Side-chain substitutions in a nanobody against a fumarylacetoacetase-like protein

A tryptophan on a helix marks this binding site, flanked by loops bearing both hydrophobic and charged side chains. The target is a bacterial fumarylacetoacetase-like C-terminal domain-containing protein, and the binder is a 121-residue nanobody.

Target sequence: MVRVCTIGDLINRGKFSEETFLRVFDFLESHNLWDHHLLRERFQPLAPILRPGKIIALGLNYTGHAQESEKPVPEEPILFTKTSSTVIGPEQPICIPEGVGRVDHELELAVIIGKTAKKIPKESALDVVAGYTVFNDVTARAMQWQDIEAKLPWYRSKNFDTFGPMGPCLLTKKEVGFPIELEMELRVNGETRQKANSREMVFDIPSIIAYITRWITLEPGDVIATGTPEGISEIHPGDVVEAEIEKIGILRNRVESSGSPN

Starting nanobody: ELQLVESGGGLVQAGGSLTVSCAASGFTISKSQVGWSRQAPGKERELVAGIFPDGSTLYADTVKGRFTISRDNAKNTLYLQMNSLKPEDTAMYYCARALSADFGFLYGPYWGQGTQVTVSG

Structure prediction before any mutation:
């Protein structure tokens, strides 16, 4: 199973020349030594994409409570952004500034784009996918409600540093196939808060990609956070959040206070 | 059928207190994201107070410390206790249910006819 850190990142940090690295890689493969020489002890897992060019997130993309006599789910995907500055990897802390009020978790299946795409038809949409990972769309909820009611953009409430945990690894599209039906569960301090299956999405991944590329070019390394199911709840300093998606694994982050929002 | 019926409004002197209530049917208040909005003449509706299923609350800055949102789960009723009322609190007060935490009351809020609160002096 292919995991997380690109060999290119290690080369860019000056540890190996590309030629030297390829020789070590060939040696390990030829002698079946990967399991014996895994670099986990000296290698902190990072987010699958440290600096996405963009993160496009969806609102209201799960079937939850929307089918009653109330207004239905939207007829088109609702899009907003998470900035790349929000991204943290496994075991890095979610930092909540003082004074921001209620902060919530949001378990999401994320799509990692592998090819440039513009105006791509739904039938070809999965061709541009590199793979999938877990994303936690952490939200300053009290601030968001104030902004939404004032008809302001969904920006500051979604985009505090650390409010975009991503990982633990990239699961390649080959390992998932289609339809994309993965069990999803988020726990806070071991207690289940969200539990669903990605089949419950209102707009499926091919539809989301086709819609986005009508308006916005997708590029390699771009991320699509595909929405969150019901069970959103508050998180507090001292909590441990575990976001799990079938075949991908568990994205674990502790919650800490970061002091004054100034 | 989902219904929200506000009551308890009236005329009150500045500095006074008033409680408005909202009887809900067709859904369970304790499992919902519910709240109070208000609309003064010539102004947009604004969120006043909200309460989440877990009991946590939020308030507009203009009412924080003066207003208290609460619910009675046995009666399926939402309340807004308004203290230290000011003339600028004069508005039609609406009970609302949010469709999703992500949207506040933007999509799918149900509004009753409202209850008028008028603060004189």
């Amino acid at each position: 199973m292919v995991r997380v850190c690109t060999i290119g990142d290690l080369i860019n940090r000056g540890k190996f020349s590309e030629e030297t690295f390829l020789r070590v890689f060939d040696f390990l493969e030829s002698h079946n030594l990967w399991d014996h020489h895994l670099l986990r002890e000296r290698f902190q897992p990072l987010a699958p994409i440290l600096r996405p060019g963009k993160i496009i997130a969806l609102g209201l993309n799960y079937t939850g409570h929307a089918q009653e006599s109330e207004k239905p789910v939207p007829e088109e995907p609702i899009l907003f952004t998470k900035t790349s500055s929000t991204v943290i990897g496994p075991e890095q802390p979610i930092c909540i500034p003082e004074g921001v009020g209620r902060v919530d978790h949001e378990l999401e299946l994320a799509v990692i784009i592998g090819k440039t795409a513009k105006k791509i038809p739904k039938e070809s949409a999965l061709d541009v996918v590199a793979g999938y990972t877990v994303f936690n769309d952490v939200t300053a909820r009290a601030m968001q409600w104030q902004d939404i009611e004032a008809k302001l953009p969904w920006y500051r409430s979604k985009n505090f540093d650390t409010f975009g945990p991503m990982g633990p690894c990239l699961l390649t599209k080959k390992e998932v196939g289609f339809p994309i039906e993965l069990e999803m569960e988020l726990r806070v301090n071991g207690e289940t808060r969200q539990k669903a299956n990605s089949r419950e999405m209102v707009f499926d991944i091919p539809s989301i990609i086709a819609y986005i590329t009508r308006w916005i070019t997708l590029e390699p390394g771009d991320v699509i956070a595909t929405g969150t199911p019901e069970g959103i709840s508050e998180i507090h300093p001292g909590d441990v959040v575990e976001a799990e998606i079938e075949k991908i694994g568990i994205l674990r982050n502790r919650v800490e206070s970061s002091g004054s929002p100034n | 059928e989902l219904q929200l019926v506000e009551s308890g409004g009236g005329l009150v002197q500045a500095g006074g207190s008033l409680t408005v209530s909202c009887a809900a049917s067709g859904f369970t208040i304790s499992k919902s994201q519910v709240g109070w909005s208000r609309q003064a003449p010539g102004k947009e509706r604004e969120l006043v107070a909200g309460i989440f299923p877990d009991g946590s609350t939020l308030y507009a800055d203009t009412v924080k410390g003066r207003f208290t949102i609460s619910r009675d789960n046995a009666k399926n009723t939402l309340y807004l206790q308004m203290n230290s009322l000011k003339p600028e609190d004069t508005a039609m007060y609406y009970c609302a249910r949010a469709l999703s935490a992500d949207f506040g009351f933007l999509y799918g809020p149900y509004w009753g006819q409202g209850t008028q609160v008028t603060v004189s002096g």

All structures and binding outcomes here come from a prediction model rather than from measurement. Numbering runs sequentially along each chain, without an antibody scheme. Every substitution is in the binder and is made on the parent sequence, meaning the best design so far.

1. Q: Binder L106, in CDR3, rests against target I148. Would L106→G bind more weakly than the parent sequence, or more strongly?

A: More strongly, the model predicts, and G106 is kept. Glycine hardly reaches I148, but binder L47 gains a backbone hydrogen bond to target E149, and binder L99 meets target P72. Losing the side chain may let the loop settle differently.

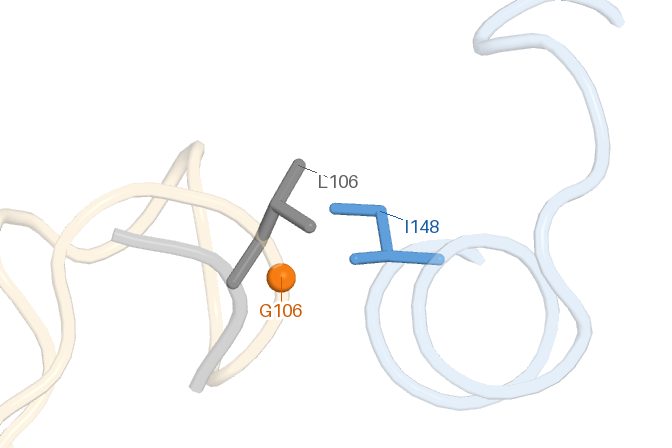
L106→G beside target I148, with the old side chain in gray, the new residue in orange and the target in blue. The close-ups each come from a single predicted structure, whose polar contacts are dashed; the description keeps to bonds found in a majority of the models.

2. Q: Binder F103, in CDR3, lies among target G59, L60, I78 and W154. Does F103→Y raise, lower or preserve binding?

A: It lowers predicted binding. Tyrosine keeps those contacts and adds a hydrogen bond to the G59 backbone, which may not repay the cost of burying a hydroxyl among nonpolar residues.

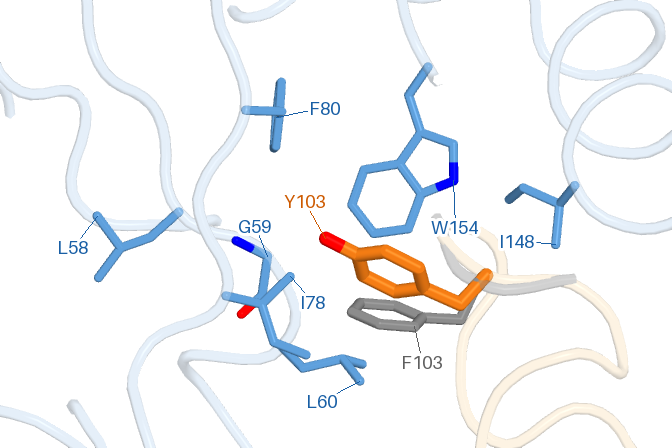
F103→Y among target G59, L60, I78 and W154.

3. Q: Binder Q33, in CDR1, leans on target W145. Is Q33→I worth pursuing?

A: Yes, it is predicted to bind better, and I33 joins the parent sequence. Isoleucine meets the same tryptophan, and a hydrocarbon probably suits the indole ring better than a polar amide does.

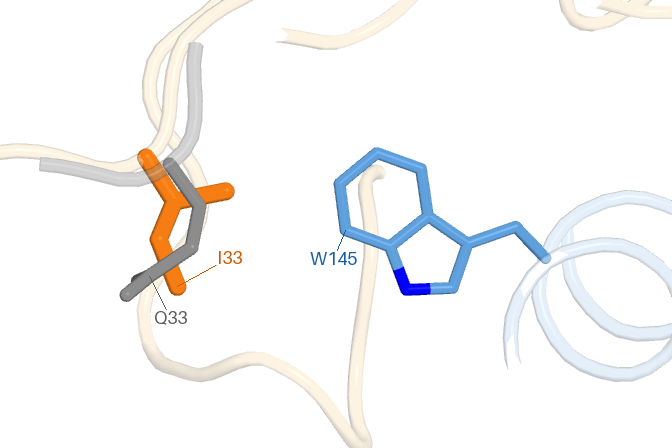
Q33→I beside target W145.

4. Q: Binder D102, in CDR3, forms salt bridges with target R141 and K158, hydrogen bonds to Q144 and touches W154, but lies near the target's acidic E106 and D137. Claim: D102→E makes a better binder. Agree or disagree?

A: Agree, modelled binding improves, and E102 is carried forward. Glutamate gives up the salt bridges, yet hydrogen bonds to the backbone of target L60 and contacts L60 and T228. Its extra length plausibly finds a better seat, away from target D137 though still near E106.

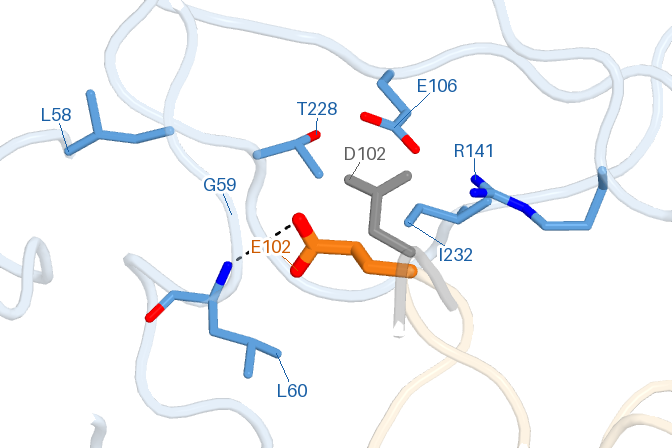
D102→E with target L60, E106, R141 and T228.

5. Q: Binder L58, in CDR2, fits against target R102, R141, A142 and W145. Would L58→W bind more weakly or more strongly?

A: Far more weakly, by prediction. Tryptophan hydrogen bonds to the A142 backbone but loses both arginine contacts, and framework hydrogen bonds to target Q146 and E149 disappear. The large ring may shift the whole nanobody.

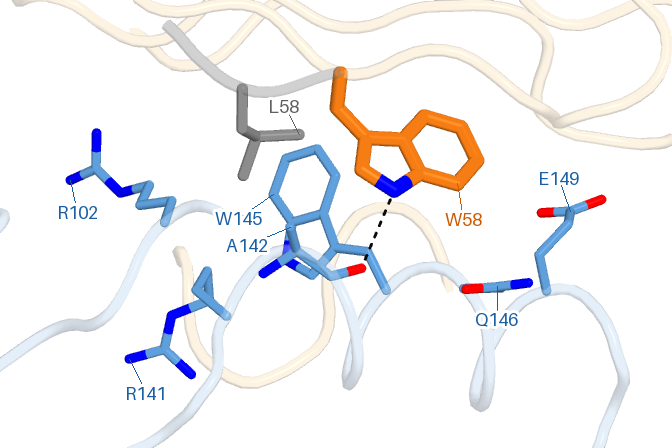
L58→W with target R102, R141, A142 and W145.

6. Q: Binder A101, in CDR3, touches target I232 and makes backbone hydrogen bonds to target R141 and W145. Indicate whether A101→E raises, lowers or preserves binding.

A: It lowers computed binding. Glutamate retains I232 and W145 but loses the bond to R141, suggesting that a long, charged side chain disturbs the backbone's position.

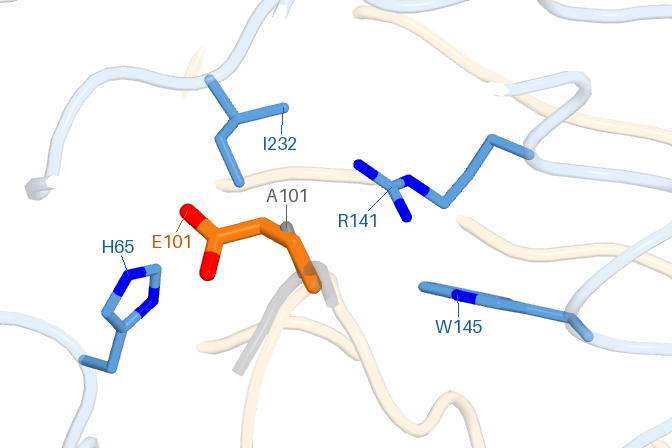
A101→E with target R141, W145 and I232.

7. Q: Binder G104, in CDR3, only grazes target W145. Is G104→K worth pursuing?

A: No, it is predicted to bind far worse. The model cannot place this design reliably, so there are no contacts to interpret. The loop may need glycine's small size or flexibility.

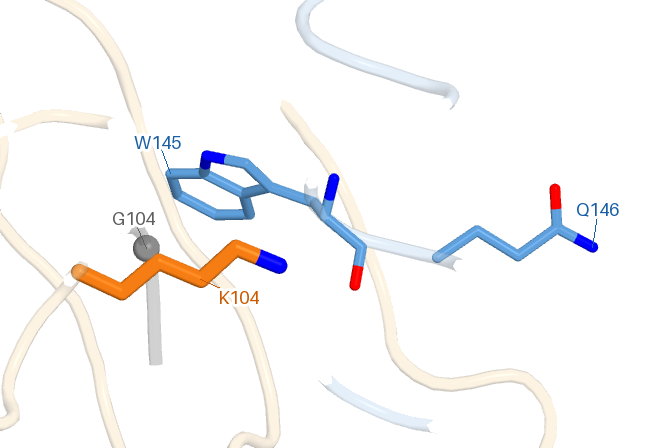
G104→K near target W145 and Q146.

8. Q: Binder E102 contacts target L60 and T228, with hydrogen bonds to L60 and Q144. Claim: E102→Y improves on the parent sequence. Agree or disagree?

A: Disagree; expected binding is worse. Tyrosine still contacts L60 and T228, but its hydrogen bonds go to target H65 and the T228 backbone. These apparently do not make up for the ones lost.

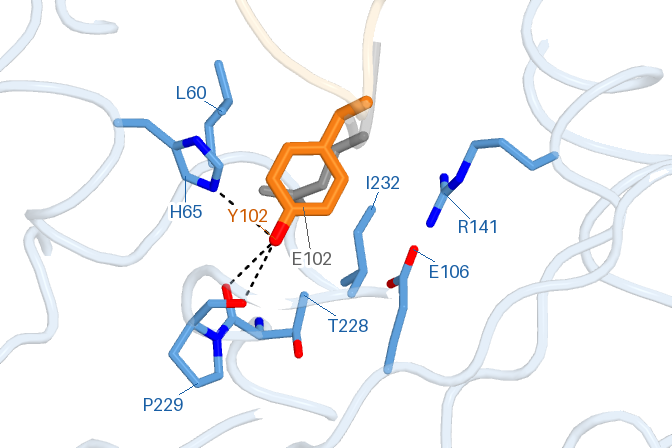
E102→Y with target L60, H65 and T228.

9. Q: Binder A101 sits against target I232, its backbone bonded to target R141 and W145. Would A101→K weaken binding or strengthen it?

A: The prediction is much weaker binding. Lysine adds a hydrogen bond to the I232 backbone, but loses the R141 bond and brings positive charge near target R102. With both charges faring poorly here, size is a likely problem, perhaps compounded by repulsion.

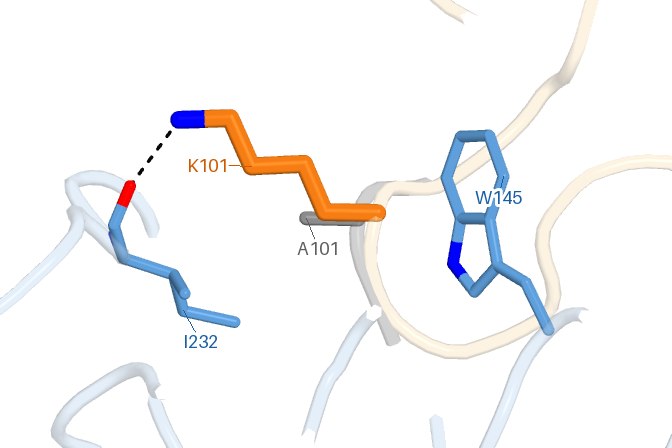
A101→K with target W145 and I232.

10. Q: Binder L58 nestles among target R102, R141, A142 and W145. Does L58→M raise, lower or preserve binding?

A: It sharply lowers predicted binding. Methionine touches the same residues, and the loss of a bond between binder D61 and target Q146 hardly explains so large a drop. Taken with the tryptophan result, this suggests that leucine's compact, branched shape matters.

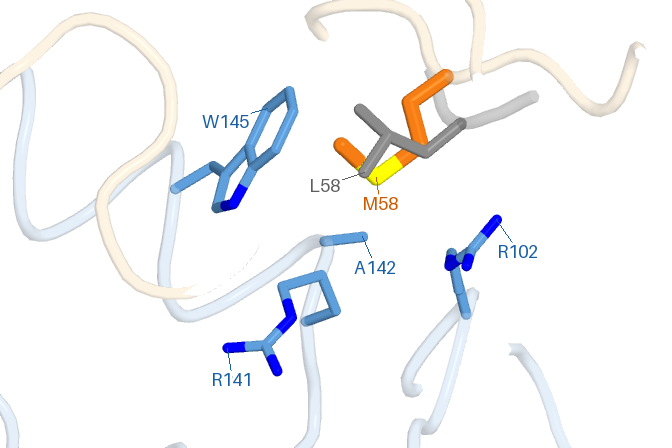
L58→M with target R102, R141, A142 and W145.

11. Q: Binder F103 still contacts target G59, L60, I78 and W154. Is F103→Y worth pursuing now that the parent sequence carries I33 and E102?

A: Not for binding, which is computed to be about unchanged, so F103 stays. Tyrosine now trades target G59 for I148 and makes no hydrogen bond to the target. In neither background does the hydroxyl appear useful.

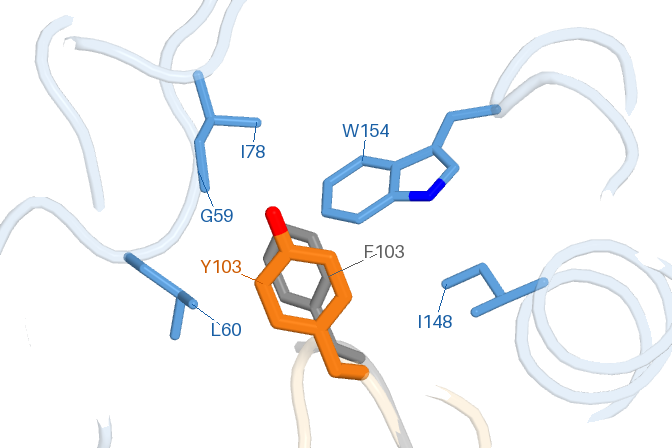
F103→Y with target G59, L60, I78, I148 and W154.

12. Q: Binder F52, in CDR2, lies against target R102 and W145. Claim: F52→I makes a better binder. Agree or disagree?

A: Disagree; modelled binding is far worse. Isoleucine scarcely reaches R102 and loses W145. A flat aromatic ring probably spans the arginine and tryptophan in a way that a shorter side chain cannot.

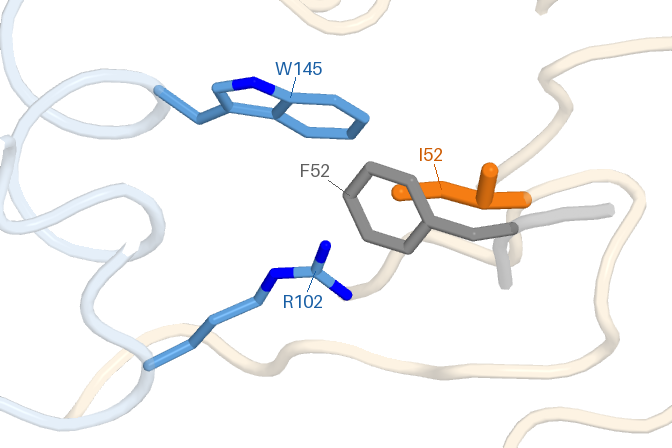
F52→I with target R102 and W145.

13. Q: Binder R97, in CDR3, just brushes target S69. Would R97→Y bind more weakly or more strongly?

A: More weakly, the model predicts. Tyrosine makes only glancing contact with target S69 and K71, so the contacts leave this result unexplained.

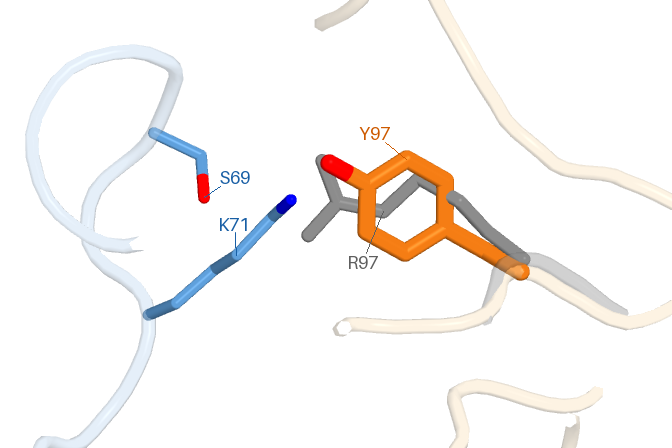
R97→Y near target S69 and K71.

14. Q: Binder S100, in CDR3, lightly touches target L60, K71 and W145. Indicate whether S100→V raises, lowers or preserves binding.

A: It lowers expected binding, even though valine sits against target L60 and P72. Branching close to the backbone may strain the loop, offsetting the added contact.

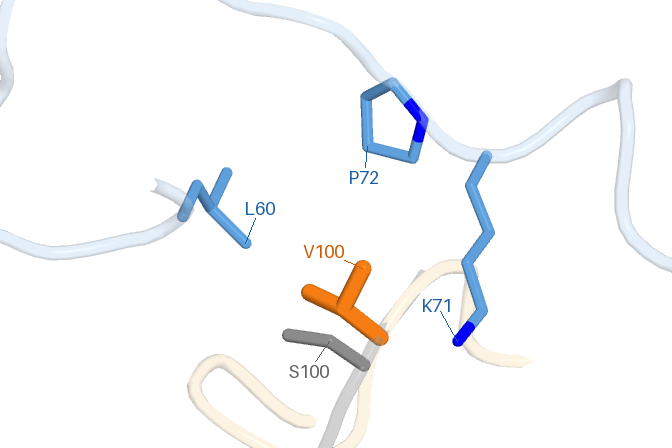
S100→V with target L60, K71 and P72.

15. Q: Binder G50, in CDR2, is just within reach of target W145. Is G50→E worth pursuing?

A: No, predicted binding is far worse. Glutamate gains no firm contact, binder L58 parts from target R102, and the framework bonds to target Q146 and E149 are lost. There is probably little room for a charged side chain here.

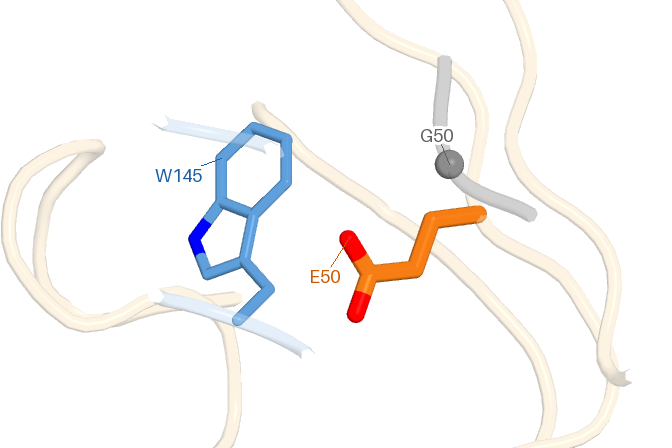
G50→E near target W145.

16. Q: Binder E102 hydrogen bonds to target L60 and Q144 and rests on T228. Claim: E102→V binds better than the parent sequence. Agree or disagree?

A: Disagree; it is computed to bind worse. Valine only skims target R141, Q144, W145, I148 and I232. It seems too short to reach target L60, and its side chain cannot hydrogen bond.

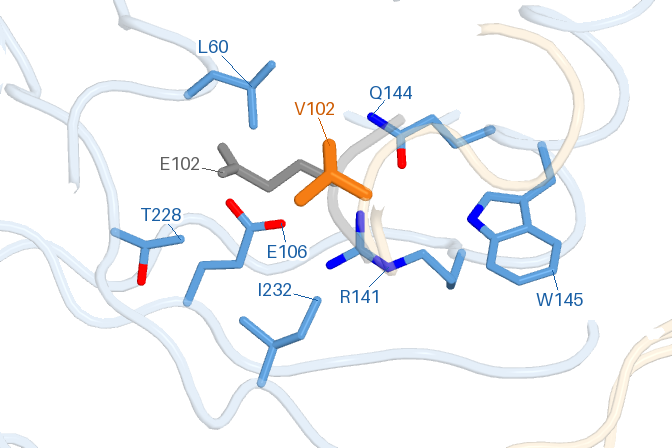
E102→V with target L60, R141, Q144 and T228.

17. Q: Binder S56, in CDR2, hydrogen bonds to target R102. Would S56→T bind more weakly or more strongly?

A: Probably neither; the predictions are roughly equal, and S56 stays. Threonine makes the same bond, so the shared hydroxyl may be all this position needs.

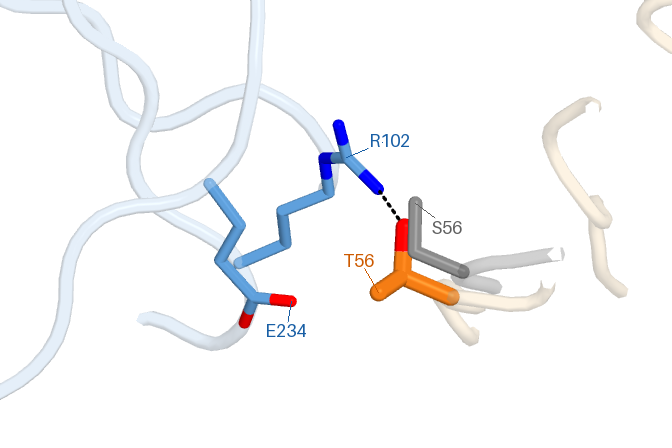
S56→T with target R102 and E234.

The best overall is design 4, which combines L106→G, Q33→I and D102→E. It is predicted to bind far better than the starting nanobody, with a confidently modelled interface.

Final nanobody: ELQLVESGGGLVQAGGSLTVSCAASGFTISKSIVGWSRQAPGKERELVAGIFPDGSTLYADTVKGRFTISRDNAKNTLYLQMNSLKPEDTAMYYCARALSAEFGFGYGPYWGQGTQVTVSG

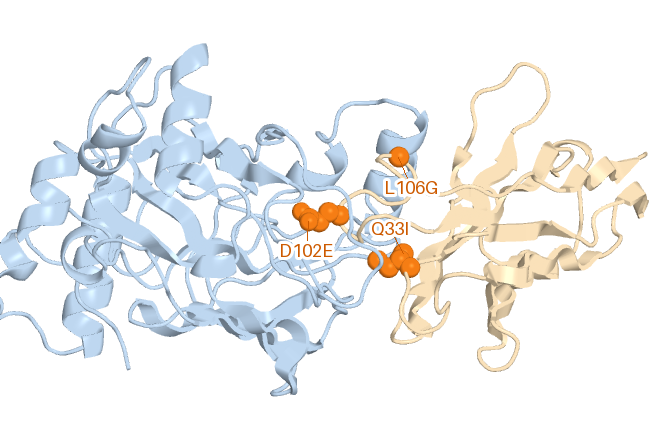
The final complex, with the target in pale blue, the binder in pale orange and the side chains that differ from the start as orange spheres.

The predictions favor a nonpolar collar around target W145, supplied by binder I33, L47, F52, L58 and F105. Shape counts here, with an aromatic ring preferred at 52 and leucine at 58. Around this collar, binder S37, L47 and D61 hydrogen bond to target E149 or Q146, and either serine or threonine at 56 reaches target R102.

In CDR3, they favor glutamate at 102 to reach the backbone of target L60, phenylalanine at 103 against target L60, I78 and W154, and glycine over leucine at 106. They also favor keeping binder G50, A101 and G104 small and uncharged, and leaving R97 and S100 in place. They weigh against adding bulk merely to gain a contact or hydrogen bond, since several designs make such gains and are still predicted to bind worse.